User: The target is a DUF2188 domain-containing protein from Cellulomonadaceae.

Target sequence: MEVLGREEATMVQVHTIHDGGQWRNRVDGLQQGTAYDDRSCAVAAGRLIVSELGGTFYGHDVDGHVVESWASSARPRRETVTARYTA

Starting antibody Fv: VH: QVQLVQSGAEVKKPGSSVKVSCKASGGTFRRYYISWVRQAPGQGLEWMGGIIPVFDDANYAQKFQGRVTITADESTSTAYMELSSLRSEDTAVYYCARVDSREDGKNVVDVWGQGTMVTVSS VL: QSVLTQPPSVSGAPGQRVTISCTGGNSKIGAGSPIHWYQQLPGAAPKLLIYGRSNRPSGVPDRFSGSQSGTSASLAITGLQADDEADYYCQSADSSTNILFFGGGTQLTVL

Predicted structure:
Amino acid sequence: MEVLGREEATMVQVHTIHDGGQWRNRVDGLQQGTAYDDRSCAVAAGRLIVSELGGTFYGHDVDGHVVESWASSARPRRETVTARYTA
Amino acid sequence: QVQLVQSGAEVKKPGSSVKVSCKASGGTFRRYYISWVRQAPGQGLEWMGGIIPVFDDANYAQKFQGRVTITADESTSTAYMELSSLRSEDTAVYYCARVDSREDGKNVVDVWGQGTMVTVSS
Amino acid sequence: QSVLTQPPSVSGAPGQRVTISCTGGNSKIGAGSPIHWYQQLPGAAPKLLIYGRSNRPSGVPDRFSGSQSGTSASLAITGLQADDEADYYCQSADSSTNILFFGGGTQLTVL
């Protein structure tokens, strides 16, 4: 049951944004505290989240315009690696 | 229905540490900000800090910086708050709170845990 | 001092209307930041009452309403009932830092 009357979404929205000469990721409006100096590093991190959780990635330029986007389905959860190696 | 279930009450001596857990059930965990808020007896709500589990990214109120550590375990949907160097003025109910930042609910607490009483006394 | 200022107490008789104010300082809150409201019944955890300036979650009666203009917000309760006797908190945030700000709380007494 939705507390705020909004449907619970399974897919995330991740934005890589410019912030004061650095780059940060937001997931569903929550801004990462860690900043990146290099936009390509921020974009790679943001895309990884989308590949893990499923959703849509939006990359912004220094002026705030969306200049790239892509979508991915969620990555299946894996069993622990130690179980495979102990067999 | 989404619930946040916290660990039980604790009695601690000054100078020790306490670690309170907050388990999410019936809803998603990774994409939210899991915040910790305390309330001393007869006092108001005081924000301590929080974590965004998907980023493994914690932030803290300046008052608690250096004494509080907030972590999350995504495999069990559990957040933790550890407060060290306890003093009598740390006696309070400690709440975990799930924060939704989408659209017009920006940074709203949509679910509160039941609270964990921590008593610091000799 | 709280970044959000609330009166420490308000009172009203059953059936009356009361309002609780929440005022932010000039700099960090208000203009672009919605204010939310929580009810805390005696001995209970807080519960979301109003979010995003004026939205009511499911299950909150329409006699509770919120409004906000700039850094000033108001919670109104009409048709006051004895069960409304509680503490009420406003809250906002700085979304760039995820810092939450709570008002000092308002104790509502129903006489």

Reply: Every structure and binding outcome here is a prediction, and nothing has been measured.

User: Numbering each chain sequentially, what does heavy-chain F to Q at position 55 do?

Reply: It is predicted to be strongly deleterious. F55, in CDR-H2, rests against target N25, R26, V27, Q32 and I49. Glutamine yields no reliable pose, suggesting that this partly hydrophobic patch needs a nonpolar partner. The starting design remains the reference.

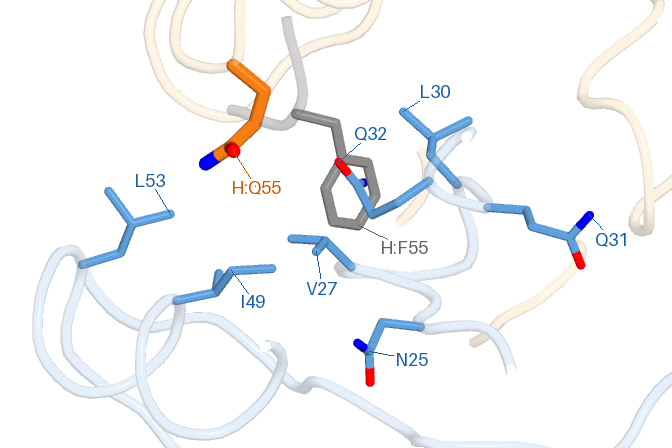
Heavy-chain F to Q at position 55 near target V27 and I49, with the old side chain gray, the new orange and the target blue. Dashes in these pictures mark polar contacts in a single prediction; some don't hold up in repeat predictions, and the text doesn't count them.

User: What about heavy-chain T to V at position 28 with R to K at position 102?

Reply: The pair is predicted to be neutral and is not kept. In CDR-H1, valine trades threonine's hydrogen bond to target E8 for packing. In CDR-H3, lysine loses arginine's contacts with target R6 and D28, though removing a positive charge from beside R6 may compensate.

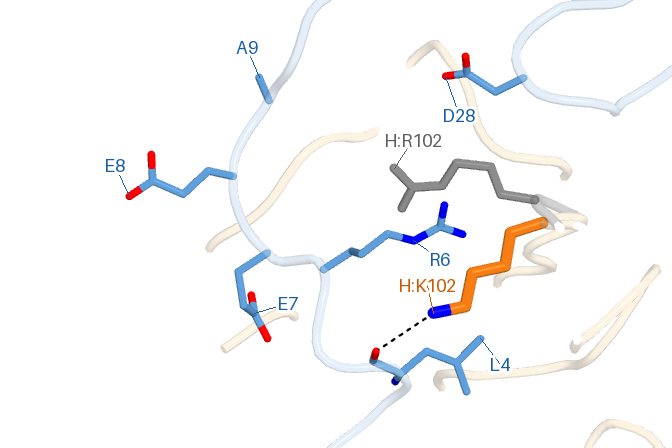
Heavy-chain R to K at position 102, with target R6 and D28.

User: And heavy-chain D to E at position 57 with S to A at position 101?

Reply: Computed binding goes up, making this the new reference. D57 hydrogen-bonds only to the target G33 backbone, while the longer glutamate also bonds to the backbone and side chain of T34. Alanine, in CDR-H3, touches target G29 and L30 as serine does. Glutamate's reach is a plausible cause, but this variant cannot separate the mutations.

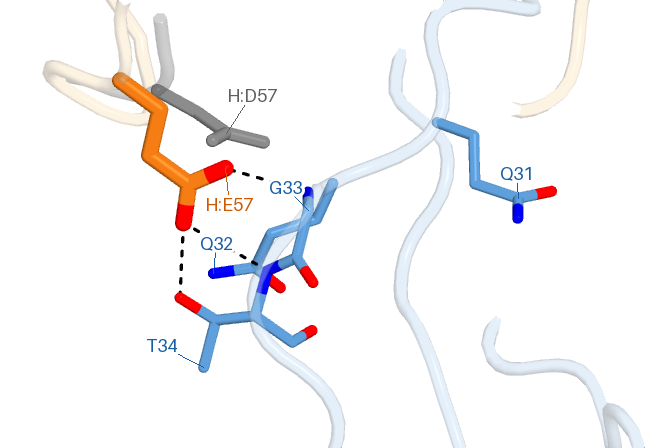
Heavy-chain D to E at position 57, with target G33 and T34.

User: How does heavy-chain V to D at position 54 fare?

Reply: Computed binding goes down sharply. V54 sits against target V27 and I49, and aspartate leaves the complex without a dependable pose. Burying a charge against those hydrophobic residues is probably too costly.

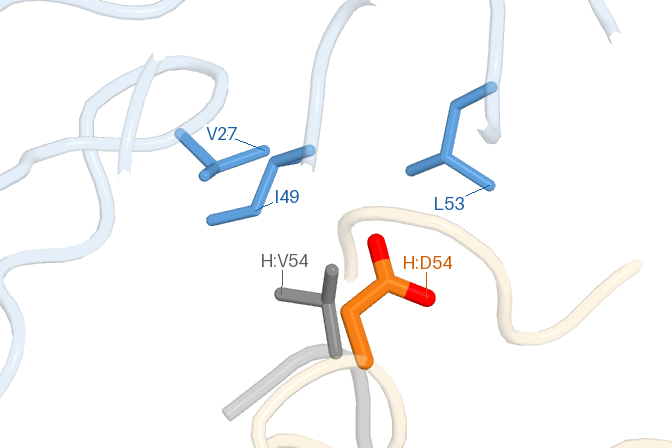
Heavy-chain V to D at position 54, overlaid on the reference pose, with target V27 and I49.

User: Take heavy-chain A to V at position 101 with light-chain S to N at position 96.

Reply: Together they are predicted to be strongly deleterious. Valine keeps target L30 but loses G29, and neighboring heavy-chain R102 stops packing against target D28. Light-chain position 96 only grazes target Q31 either way. A branched side chain may crowd the target loop, though neither mutation is isolated.

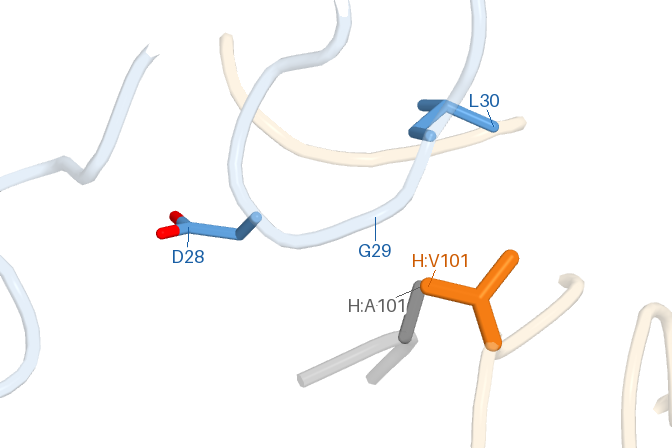
Heavy-chain A to V at position 101, with target G29 and L30.

User: What of heavy-chain F to M at position 55 with light-chain S to K at position 58?

Reply: Computed binding goes down steeply. Methionine retains target V27, Q32 and I49 but misses N25, and heavy-chain V54 loses V27. The lysine, in CDR-L2, picks up target M1. A flexible chain may fill the patch less well than a flat ring, although the lysine could share the blame.

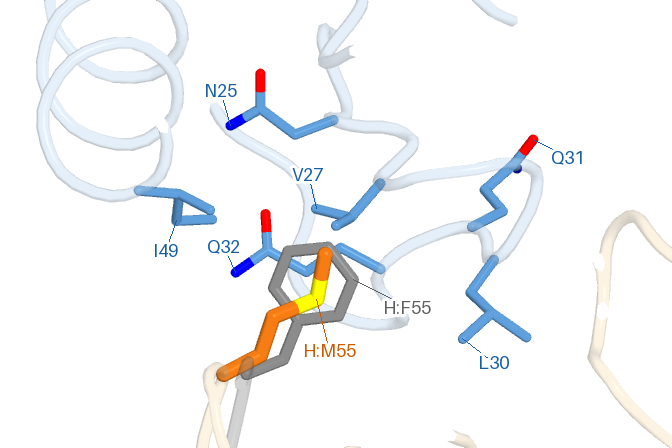
Heavy-chain F to M at position 55, with target N25, V27 and I49.

User: And heavy-chain A to K at position 101?

Reply: This mutation is predicted to be highly deleterious. Alanine's fit against target G29 and L30 gives way to an uncertain pose. There seems to be little room for a long, charged side chain.

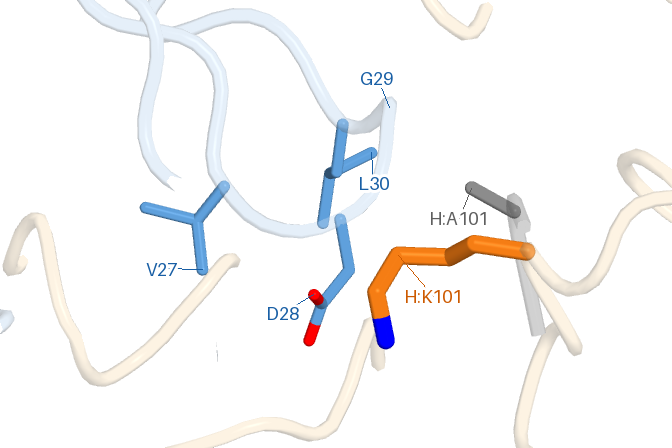
Heavy-chain A to K at position 101, with target G29 and L30.

User: What happens with heavy-chain F to E at position 55?

Reply: Computed binding goes far down, and no trustworthy pose emerges. Glutamate replaces the ring with a charge, which presumably suits target V27 and I49 poorly.

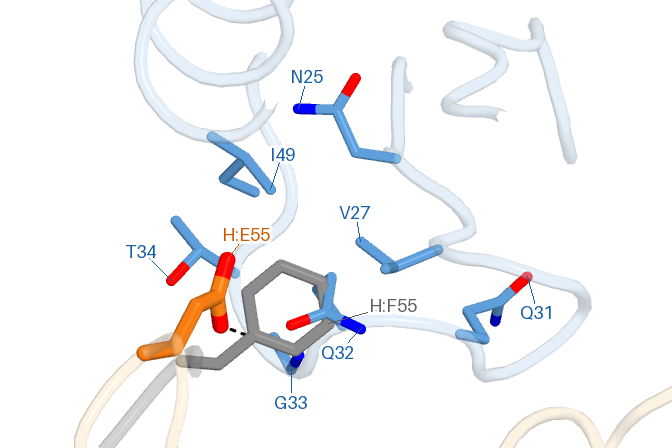
Heavy-chain F to E at position 55, with target V27, Q32 and I49.

User: How about heavy-chain R to E at position 30 with F to K at position 55?

Reply: The combination is predicted to be severely deleterious. In the reference, R30 of CDR-H1 leans on target L53, near the like-charged R77, but the variant has no convincing pose. Losing the ring could suffice, as elsewhere at position 55, so this says little about position 30.

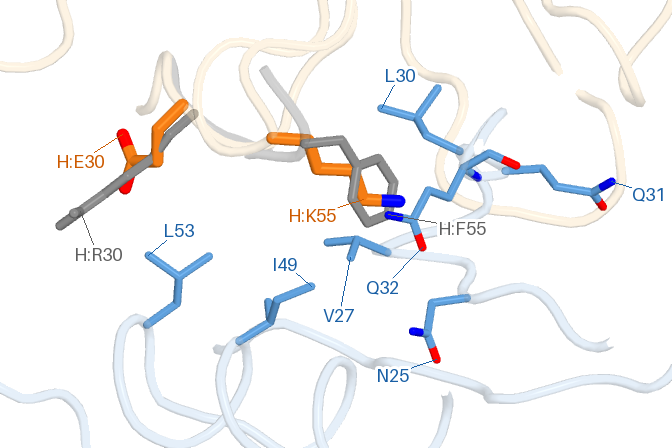
Heavy-chain R to E at position 30 and F to K at position 55, overlaid on the reference pose, with target V27, I49 and L53.

User: Consider heavy-chain K to D at position 106 with N to H at position 107.

Reply: These CDR-H3 mutations are predicted to be beneficial, and the variant becomes the reference. Lysine has no stable target contact, whereas aspartate forms a salt bridge with target R6. Histidine packs against target L30, which asparagine only brushes. Heavy-chain D100 and E103 also settle against R6. Both charge matching and added packing could contribute.

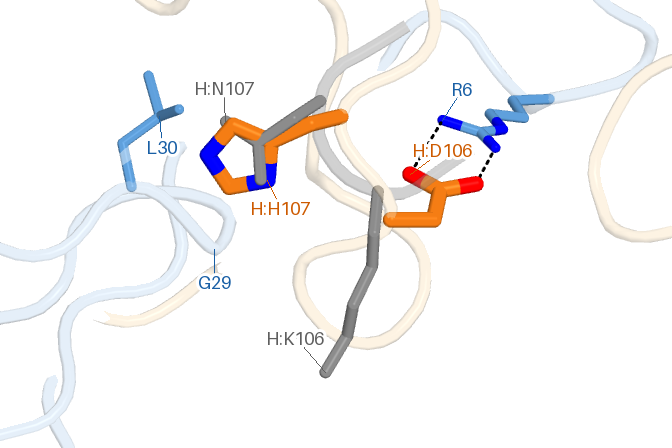
Heavy-chain K to D at position 106 and N to H at position 107, with target R6 and L30.

User: What does light-chain S to N at position 54 do?

Reply: It is predicted to be neutral, so the reference stands. Neither residue makes lasting contact with the target from this CDR-L2 position.

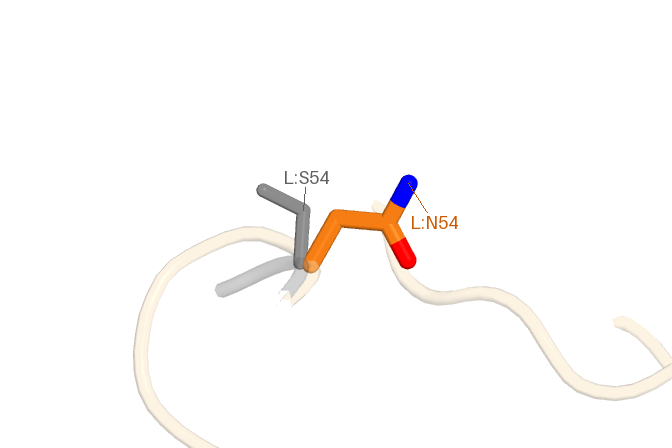
Light-chain S to N at position 54, with no target residue close enough to draw.

User: And heavy-chain R to Y at position 31 with R to H at position 102?

Reply: Computed binding goes down substantially. R31 forms a salt bridge with target D28 and hydrogen-bonds to the A9 and M11 backbone, while tyrosine merely rests on T10 and V12. Histidine loses R102's hydrogen bonds to target E7 and D28, and the pose moves. Weakening both links to D28 is a likely cause.

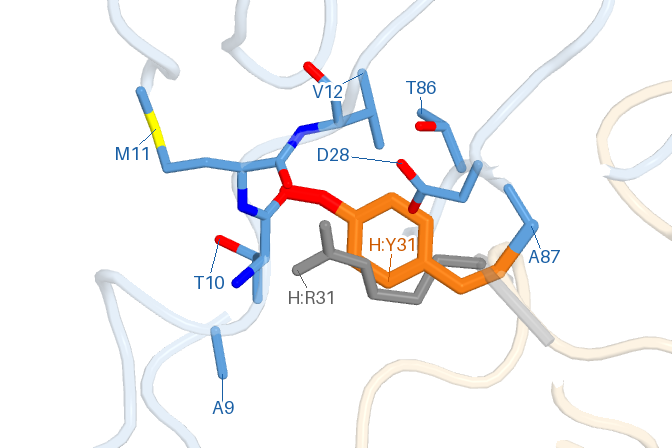
Heavy-chain R to Y at position 31, with target T10, V12 and D28.

User: What about heavy-chain E to D at position 57 with E to P at position 103?

Reply: The pair is predicted to be strongly deleterious. The shorter aspartate bonds to target G33 but no longer reaches T34, and proline gives up E103's contact with target R6. The pose shifts as well. Proline may also distort CDR-H3, so either mutation could be responsible.

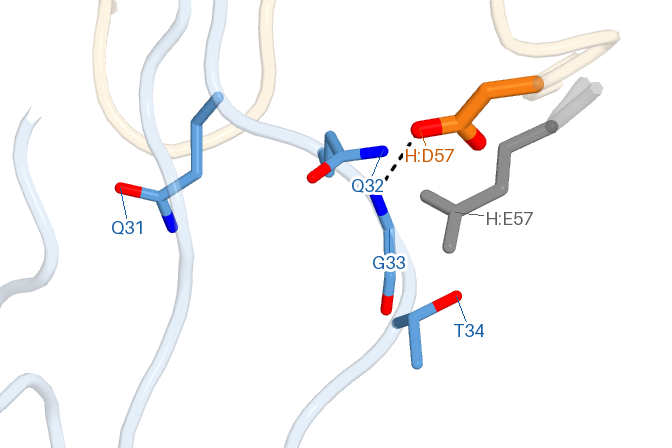
Heavy-chain E to D at position 57, with target G33 and T34.

User: How does heavy-chain A to S at position 101 fare?

Reply: Computed binding is about unchanged, and alanine stays. Serine touches the same target G29 and L30, although the pose shifts and heavy-chain D100 loses its salt bridge to target R6. Either small residue seems to fit, which points to E57 as the source of the earlier paired gain.

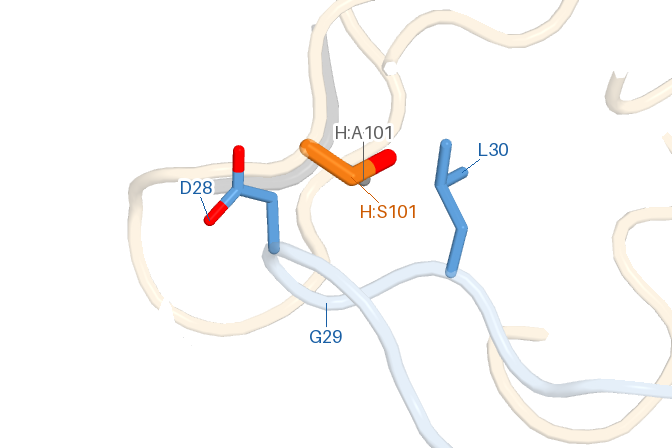
Heavy-chain A to S at position 101, with target G29 and L30.

User: And heavy-chain E to W at position 57?

Reply: Computed binding goes down sharply. Tryptophan lies against target G33 but makes none of glutamate's hydrogen bonds. The pose moves, pulling heavy-chain V54 off target V27 and F55 off N25. Bulk apparently cannot replace a hydrogen-bond acceptor here.

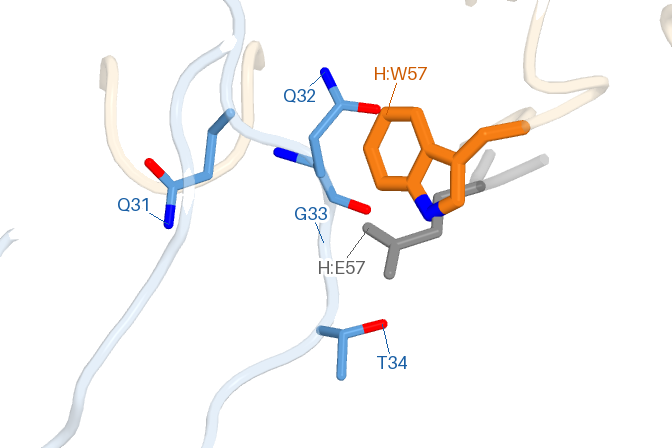
Heavy-chain E to W at position 57, with target G33 and T34.

User: What of heavy-chain E to M at position 57 with D to G at position 110?

Reply: This variant is predicted to be deleterious, though less severely. Methionine touches only target Q32, losing the bonds to G33 and T34. Glycine gives up most of D110's packing against target V3 and L4, and the pose shifts. Both losses may matter.

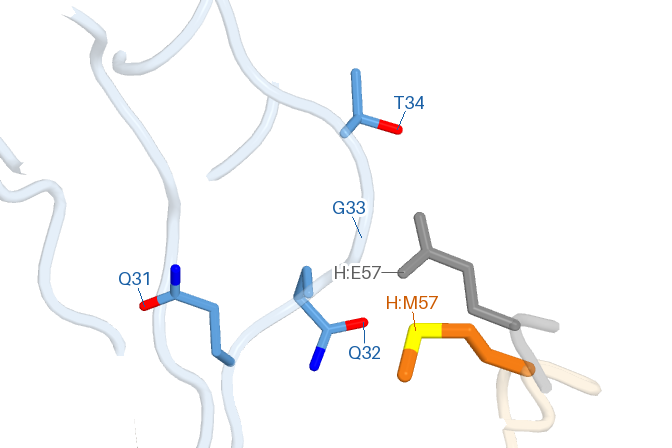
Heavy-chain E to M at position 57, with target Q32, G33 and T34.

User: What does heavy-chain P to L at position 53 do?

Reply: Computed binding goes up, and this becomes the reference. Neither residue holds a contact with the target, so direct contacts do not explain the gain. Replacing proline may let CDR-H2 settle differently: the pose shifts, heavy-chain F55 exchanges target I49 for L30 and Q31, and heavy-chain H107 leaves L30.

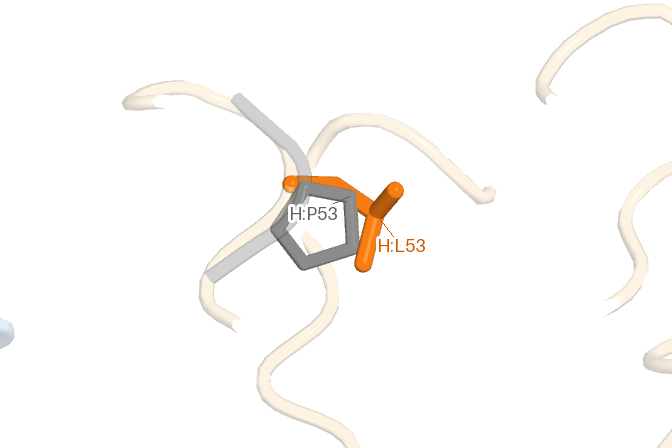
Heavy-chain P to L at position 53, with no target residue close enough to draw.

User: Which design is best overall, and what does this target want?

Reply: The best carries heavy-chain L53, E57, A101, D106 and H107. Its computed binding is far above the start's, with a confidently predicted interface.

Final sequence: VH: QVQLVQSGAEVKKPGSSVKVSCKASGGTFRRYYISWVRQAPGQGLEWMGGIILVFDEANYAQKFQGRVTITADESTSTAYMELSSLRSEDTAVYYCARVDAREDGDHVVDVWGQGTMVTVSS VL: QSVLTQPPSVSGAPGQRVTISCTGGNSKIGAGSPIHWYQQLPGAAPKLLIYGRSNRPSGVPDRFSGSQSGTSASLAITGLQADDEADYYCQSADSSTNILFFGGGTQLTVL

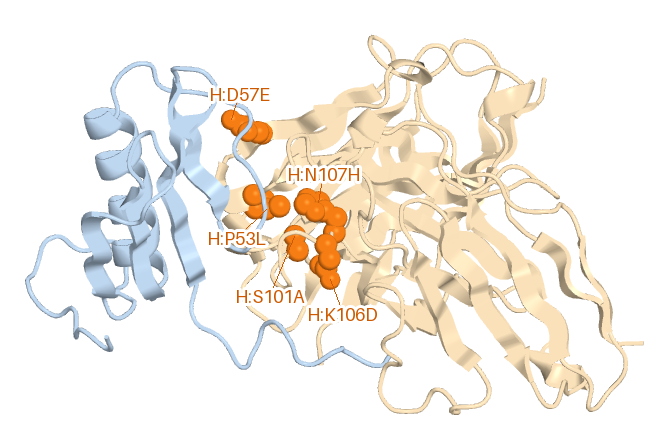
The whole final complex, with the target pale blue, the binder pale orange and side chains differing from the start as orange spheres.

On the heavy chain, the predictions favor hydrophobic V54 and aromatic F55 against the patch around target V27, and glutamate at 57 to hydrogen-bond with target G33 and T34. They favor a small residue at 101 beside target G29 and L30, and leucine over proline at 53. With less certainty, since the evidence comes from paired mutations, they favor R31 opposite target D28, and D106 facing target R6 with H107 alongside.

They disfavor charge at heavy-chain position 54, polar or charged replacements at 55, residues at 57 that lose the bonds to target T34, and larger side chains at 101.